User: The target is a histidine kinase from Dehalobacter.

Target sequence: MSCVHDVVIYFEEGSKTQDYKALAVISSLKKIANIIEFYPKDIGSNDHSAEIIKEEGLRIRFSTECNLEKIRKFFFETISPKDFELGTSDH

Starting nanobody, numbered sequentially along its chain: EVQLVESGGGLVQPGRSLTLSCAASGSISSDDLMGWYRQAPGKQRELVAAILDGSTSYADSVKGRFTISRDNAKNSIYLQMNSLRPEDTALYYCARISASRNTADYWGQGTQVTVSS

Backbone model:
Amino acid sequence: MSCVHDVVIYFEEGSKTQDYKALAVISSLKKIANIIEFYPKDIGSNDHSAEIIKEEGLRIRFSTECNLEKIRKFFFETISPKDFELGTSDH
Amino acid sequence: EVQLVESGGGLVQPGRSLTLSCAASGSISSDDLMGWYRQAPGKQRELVAAILDGSTSYADSVKGRFTISRDNAKNSIYLQMNSLRPEDTALYYCARISASRNTADYWGQGTQVTVSS
């Protein structure tokens, strides 16, 4: 059984460009989930996407097991961002 | 385990081009974020370029001059360096970039690029 989840990931300020950090999160998440979409889509193409990530965070919609606890643990322990907001489409 | 081997460095004059190659072996997949770092004498090691599934990221100092590319069939990563400047002189490292460390978890031994008249 799989569910659709949404996450917003916030990175530490004062770092260099945010775009490679965003790509690293996407790379890690692909190992446990199917990425449906992410925003901004043009990561690395221009400075605009880095500004969006800095101000609004990285948004990812993905599907994987319907186990919110396991997914929170993945973000907390494996990704370890400054902060994240996780939700599922069933609530 | 992962092994990364860089090649293609050398001494070149300003304005010239070089192509660096990185052969990866072991547990590297197309889902891994790969990149090039460089370290100039007396400076900190810095990310130059990164690539994941065709998406790329570049340091401002090399945008428009350097191009990272990846050949998954050959398990290889490339850095095309055009319009080289003396400030591009550095030891260049191929790396796998880690989300949890804000740096690389595997490094090559490096290849030297020297840009001098």

Expert: All structures and the direction of each binding change are computed predictions, unconfirmed by measurement.

User: What does Leu33Met do in the binder's CDR1?

Expert: Leu33 rests against target Leu23 and Ala24 and has a backbone hydrogen bond to target Ser27. The variant is inferior by the score, so the starting design remains the parent sequence. Methionine also reaches target Tyr20, but binder Asp31 loses its salt bridge to target Lys30, which may outweigh the gain.

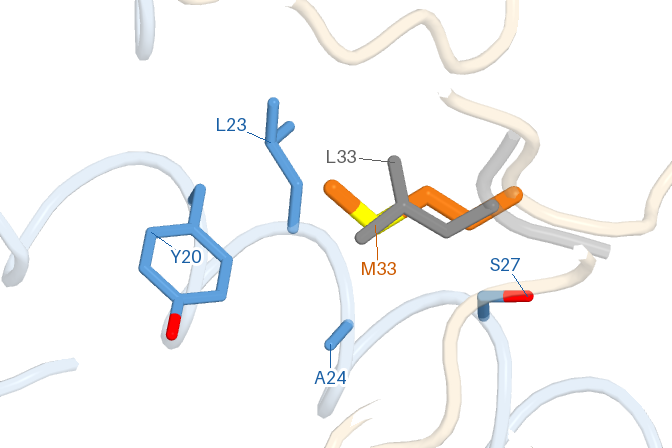
Leu33Met beside target Tyr20, Leu23, Ala24 and Ser27, with the old side chain gray, the new one orange and target residues blue. Throughout, dashed lines are the polar contacts of just the one model drawn; some don't hold up in repeat predictions, and the text doesn't count them.

User: And Ser55Met in CDR2?

Expert: Ser55 touches target Leu23. This variant is superior by the score and becomes the parent sequence. Methionine keeps that contact and extends to target Phe38, probably covering hydrophobic surface that a small, polar serine cannot.

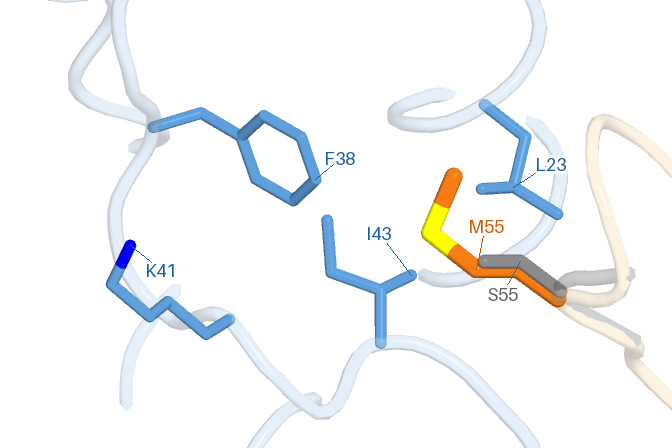
Ser55Met with target Leu23, Phe38, Lys41 and Ile43.

User: What about Leu33Tyr with Ser100Asn?

Expert: Leu33 sits on target Leu23 and Ala24, while Ser100 in CDR3 grazes target Thr78 and Ile79. By the score, the pair is far inferior. No reliable binding arrangement emerges, so contacts cannot explain the result, though tyrosine may be too bulky here.

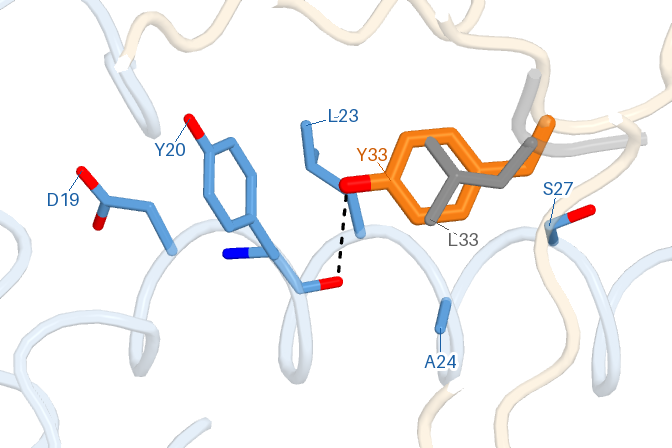
Leu33Tyr near target Tyr20, Leu23, Ala24 and Ser27.

User: How does Leu33Met fare with Met55 present?

Expert: Leu33 still contacts target Leu23, Ala24 and Ser27. The variant is level with the parent sequence and is not kept. Methionine adds target Tyr20, and binder Thr56 gains hydrogen bonds to target Ile43 and Gly44. Binder positions 31 and 33 lose theirs to target Ser27, so the changes may cancel.

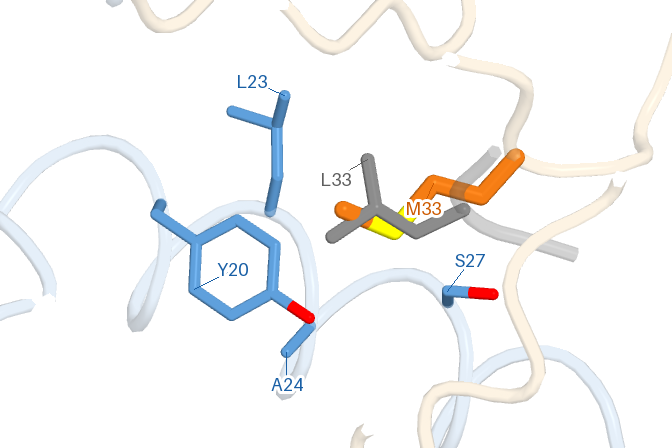
Leu33Met among target Tyr20, Leu23, Ala24 and Ser27.

User: And Leu33Phe with Ser57Lys?

Expert: Leu33 lies against the target helix at Leu23 and Ala24, and Ser57 in CDR2 meets its Tyr20. This variant is far inferior by the score. The complex cannot be modelled with confidence; a rigid ring, a long cationic side chain or both could be responsible.

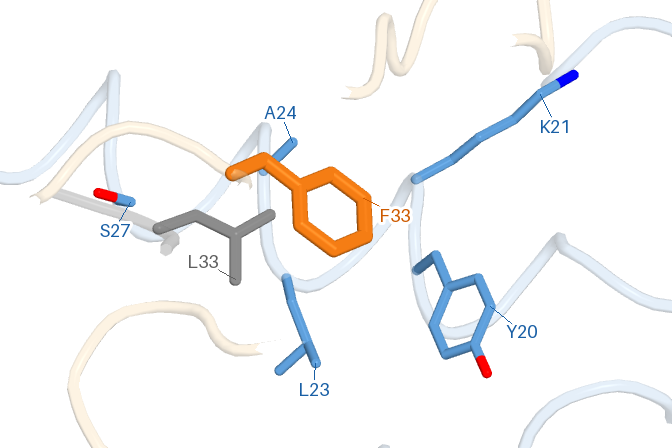
Leu33Phe near target Tyr20, Leu23 and Ala24.

User: What happens with Asp31Glu and Asp53Lys?

Expert: Both aspartates, in CDR1 and CDR2 respectively, form salt bridges with target Lys30. The result is far inferior by the score. Glu31 preserves its bridge, whereas Lys53 puts a positive charge beside that lysine. Repulsion is the likelier cause, although neither substitution is tested alone.

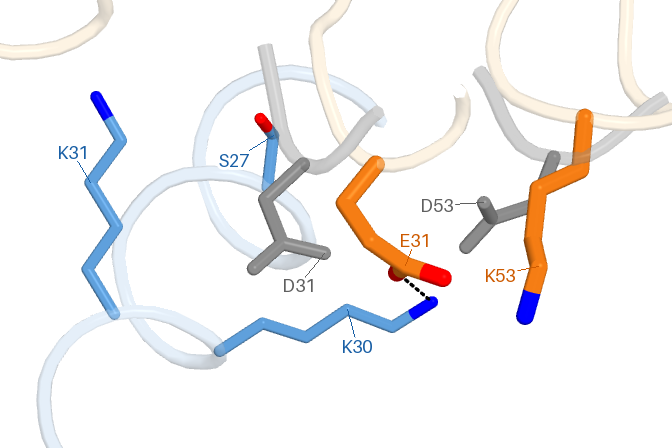
Asp31Glu and Asp53Lys with target Ser27, Lys30 and Lys31.

User: And Asp31Ser alone?

Expert: Asp31 pairs with target Lys30 and has a backbone hydrogen bond to target Ser27. The score is essentially unchanged, and Asp31 stays. Serine retains only the backbone bond, suggesting that this salt bridge contributes little.

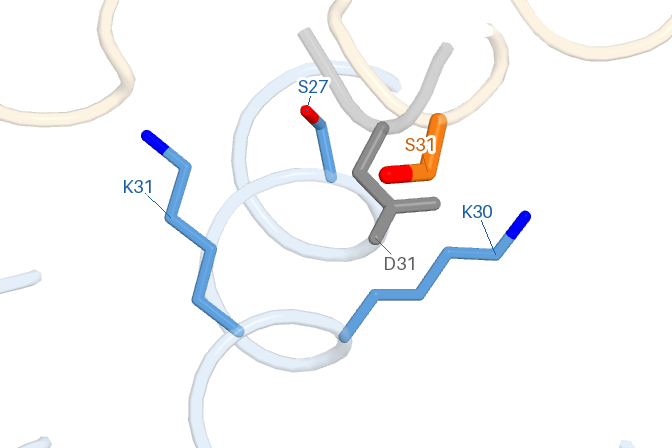
Asp31Ser with target Ser27, Lys30 and Lys31.

User: What about Thr56Gly in CDR2?

Expert: Thr56 only brushes the target loop from Ile43 to Ser45. The variant is comparable by the score and is not adopted. Glycine brushes the same loop, so the threonine side chain probably does little for the interface.

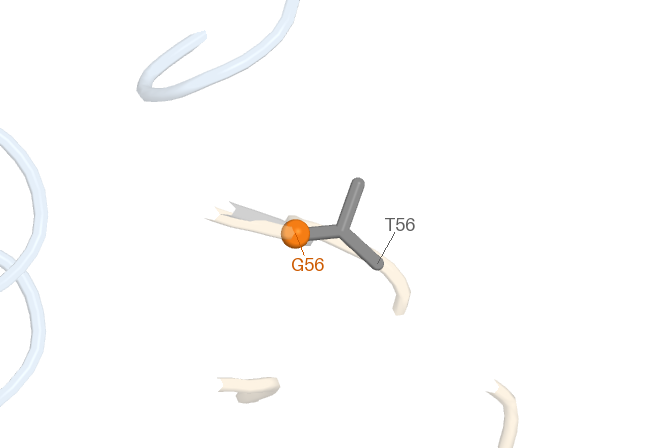
Thr56Gly, with no target residue close enough to draw.

User: How about Leu33His with Asn102Ile?

Expert: Leu33 contacts target Leu23, Ala24 and Ser27, and Asn102 in CDR3 leans on target Lys21. The pair proves far inferior by the score, with no dependable structure to interpret. Every ring tried at position 33 shares this outcome, hinting at crowding, but each comes with another substitution.

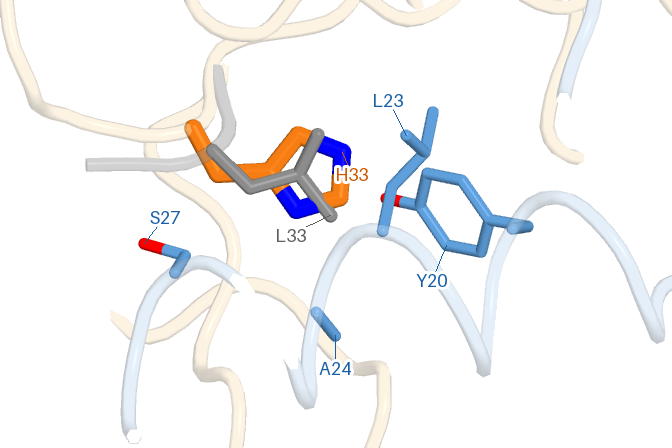
Leu33His beside target Tyr20, Leu23, Ala24 and Ser27.

User: What do Tyr58Glu and Thr103Glu do?

Expert: Neither Tyr58 in CDR2 nor Thr103 in CDR3 touches the target consistently. The variant is superior by the score, and both substitutions enter the parent sequence. Glu58 grazes target Thr17, and Glu103 has no stable partner. Elsewhere, binder Leu47, Ala50 and Thr56 gain contacts with target Lys16, Tyr20 and Ile43 respectively, while binder Asp31 loses its bond to target Ser27. The glutamates' own contacts do not explain the gain, though negative charge may suit this lysine-rich site.

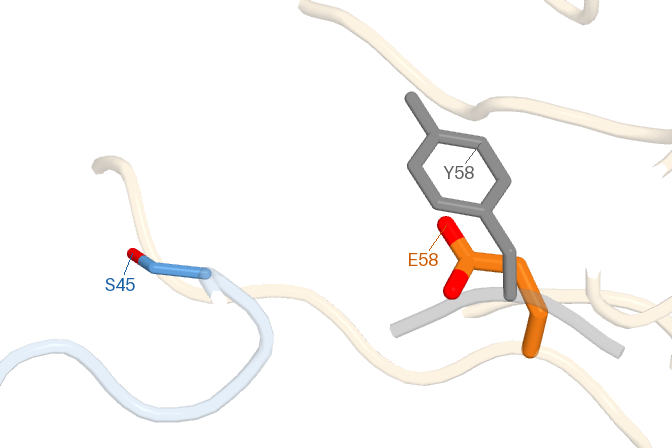
Tyr58Glu with target Ser45.

User: And Asp31Tyr with Ser57Leu?

Expert: Asp31 bridges to target Lys30. Ser57 now touches target Asp19 and hydrogen bonds to target Thr17 and the Tyr20 backbone. By the score, this variant is inferior. Tyr31 lies against Lys30 without pairing charges, and Leu57 touches Asp19 and Tyr20 without serine's hydrogen bonds. Those losses may outweigh polar contacts gained elsewhere, but the two effects cannot be separated.

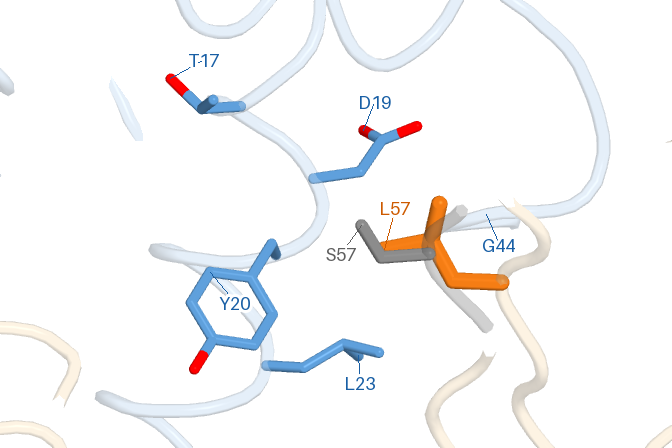
Ser57Leu near target Thr17, Asp19, Tyr20 and Leu23.

User: What about Ser57Arg with Asn102Gln?

Expert: Ser57 hydrogen bonds to target Thr17 and Tyr20, and Asn102 to target Lys16 and Tyr20. The combination is far inferior by the score. The binder shifts, with Arg57 forming a salt bridge to target Asp19 and Gln102 resting on target Lys21 without asparagine's hydrogen bonds. Accommodating the longer side chains may cost more than the bridge returns.

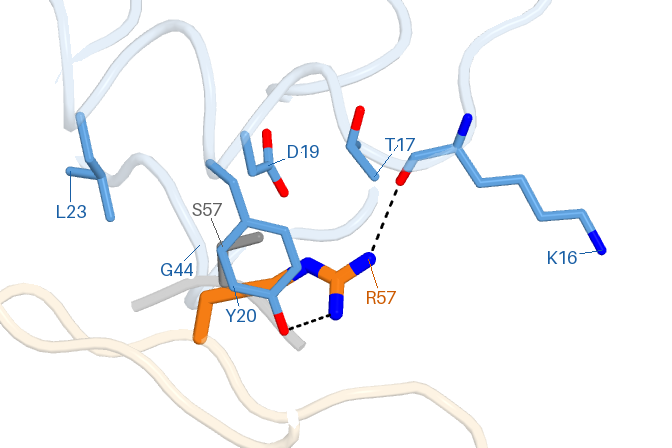
Ser57Arg near target Lys16, Thr17, Asp19 and Tyr20.

User: And Leu33Met together with Ser57Ile?

Expert: Leu33 touches target Leu23 and Ala24, while Ser57 engages target Thr17, Asp19 and Tyr20. Superior by the score, this variant becomes the parent sequence. The binder repositions, and both new side chains contact target Tyr20 and Leu23. Some contacts go, including serine's hydrogen bonds, but backbone bonds to target Ser27 return, binder Asp32 pairs with target Lys31, and framework Tyr37 hydrogen bonds to target Tyr20. Since Leu33Met alone brings no gain in earlier variants, the two may fit the helix cooperatively, although isoleucine is never tested alone.

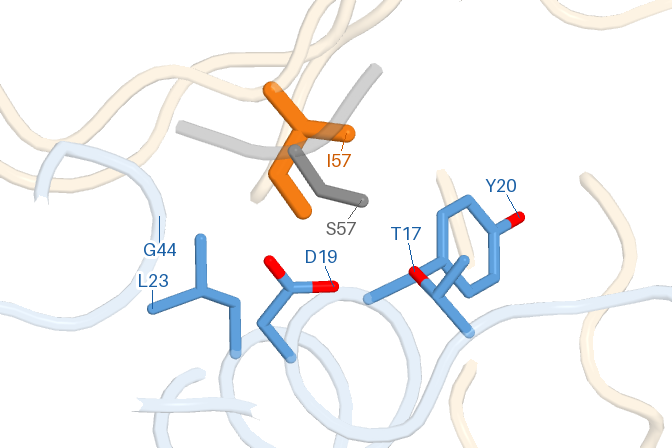
Ser57Ile beside target Thr17, Asp19, Tyr20 and Leu23.

User: What follows from Met55Ile and Glu103Pro?

Expert: Met55 spans target Leu23, Phe38 and Ile43, and Glu103 now forms a salt bridge with target Lys16. The pair is far inferior by the score. The shorter, branched isoleucine reaches only Leu23, and proline gives up the bridge and may distort CDR3. Either change could account for the drop.

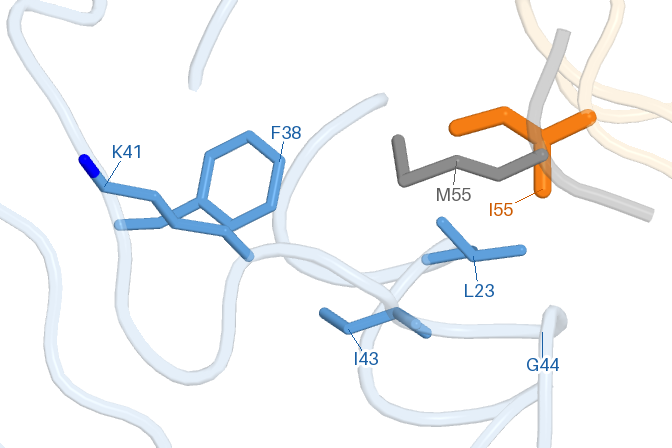
Met55Ile with target Leu23, Phe38 and Ile43.

User: How about Ser29Asp with Met33Leu?

Expert: Ser29 in CDR1 has no lasting target contact, while Met33 meets target Tyr20, Leu23, Ala24 and Ser27. This variant is inferior by the score. Asp29 gains a salt bridge to target Lys31, but leucine falls short of Tyr20. That contact may matter in this parent sequence, though a cost from Asp29 cannot be excluded.

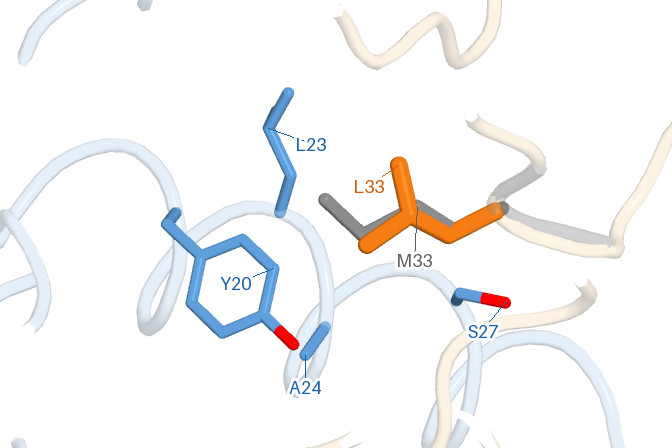
Met33Leu with target Tyr20, Leu23, Ala24 and Ser27.

User: And Asp31Arg with Thr56Tyr?

Expert: Asp31 engages target Ser27 and Lys30, and Thr56 skims the target loop around Gly44. The variant comes out inferior by the score. Tyr56 gains a backbone hydrogen bond to target Ser45, while Arg31 keeps only glancing contact with aspartate's partners. As serine is tolerated at 31, the lost backbone bond or added positive charge seems a likelier cause than the missing salt bridge; tyrosine may also contribute.

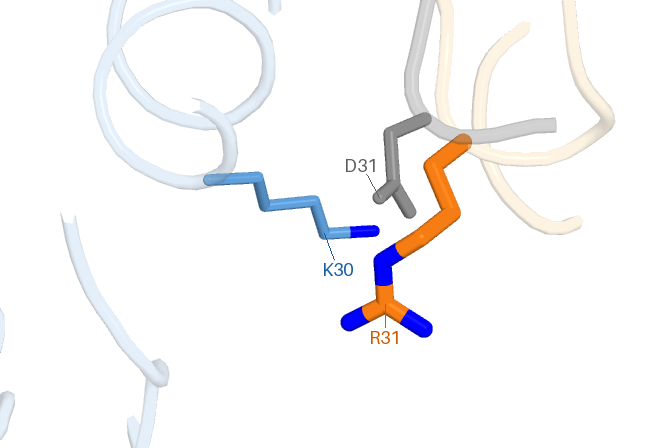
Asp31Arg beside target Lys30.

User: What about Ile57Arg with Ala99Leu?

Expert: Ile57 lies against target Asp19, Tyr20 and Leu23, and Ala99 in CDR3 against target Ala24. By the score, the variant is far inferior. Its placement is too uncertain to assign contacts, but either larger side chain might crowd the helix.

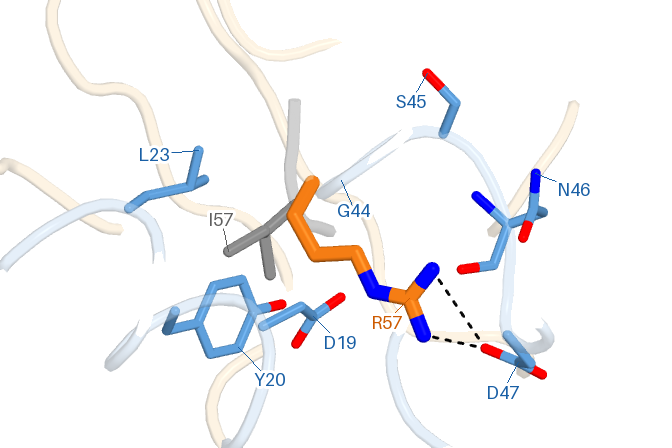
Ile57Arg near target Asp19, Tyr20, Leu23 and Gly44.

User: And Ser100Asn with Asn102Gly?

Expert: Ser100 touches target Thr78, while Asn102 rests on target Lys21 and has a backbone hydrogen bond to target Tyr20. This pair is inferior by the score. Asn100 hardly reaches Thr78, and Gly102 keeps the backbone bond but loses Lys21. Looser CDR3 packing is a plausible cause, despite a new salt bridge from binder Lys63 to target Asp47.

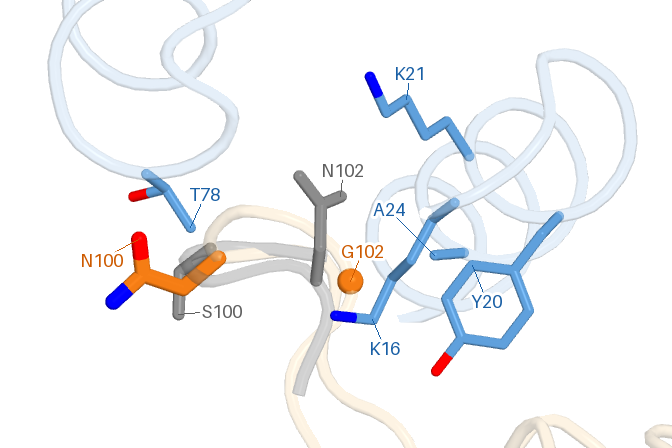
Ser100Asn and Asn102Gly with target Tyr20, Lys21 and Thr78.

User: What does Met33Ala do?

Expert: Met33 covers target Tyr20, Leu23 and Ala24. The variant is far inferior by the score. Of these, alanine touches only Leu23, and binder Tyr37 loses its hydrogen bond to Tyr20. The backbone bond to target Ser27 survives, which points to the missing side-chain bulk as the cause.

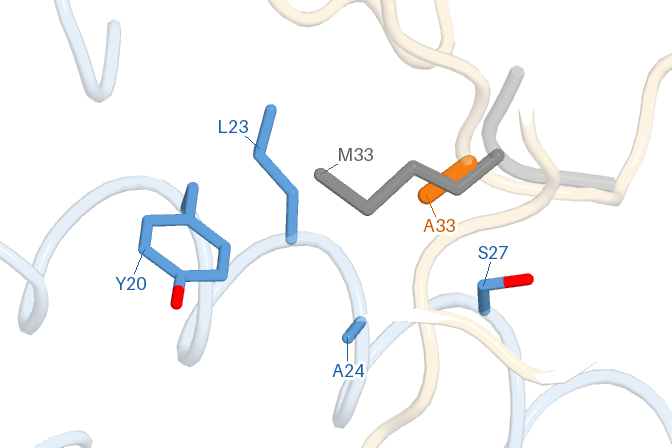
Met33Ala with target Tyr20, Leu23, Ala24 and Ser27.

User: Which design is best overall?

Expert: It carries Leu33Met, Ser55Met, Ser57Ile, Tyr58Glu and Thr103Glu. It is far superior to the starting design by the score, and its interface is predicted with confidence.

Final sequence: EVQLVESGGGLVQPGRSLTLSCAASGSISSDDMMGWYRQAPGKQRELVAAILDGMTIEADSVKGRFTISRDNAKNSIYLQMNSLRPEDTALYYCARISASRNEADYWGQGTQVTVSS

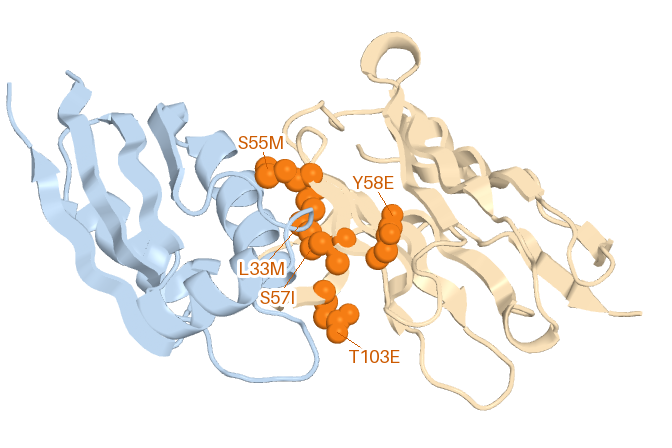
The final complex, with the target pale blue, the binder pale orange and side chains that differ from the start as orange spheres.

User: What does this target want from a binder?

Expert: The predictions favor nonaromatic, hydrophobic side chains around target Tyr20, Leu23 and Ala24. Binder Met33 paired with Ile57 covers that helix face, supported by Leu47, Leu52, Ile97 and Ala99. Binder Met55, the only substitution to help on its own, extends the coverage to target Phe38 and Ile43.

Around this core, they favor acidic residues facing lysines: binder Asp53 with target Lys30, Asp32 with target Lys31 and Glu103 with target Lys16. Binder position 31 accepts serine, which preserves the backbone bond to target Ser27, and CDR3 appears best served by keeping Ser100 and Asn102.

They disfavor alanine at binder position 33. Paired substitutions also argue, less conclusively, against rings at 33, isoleucine at 55, proline at 103 and positive charge at 31, 53 or 57. An extra salt bridge is no guarantee of better predicted binding when packing or hydrogen bonds are lost elsewhere.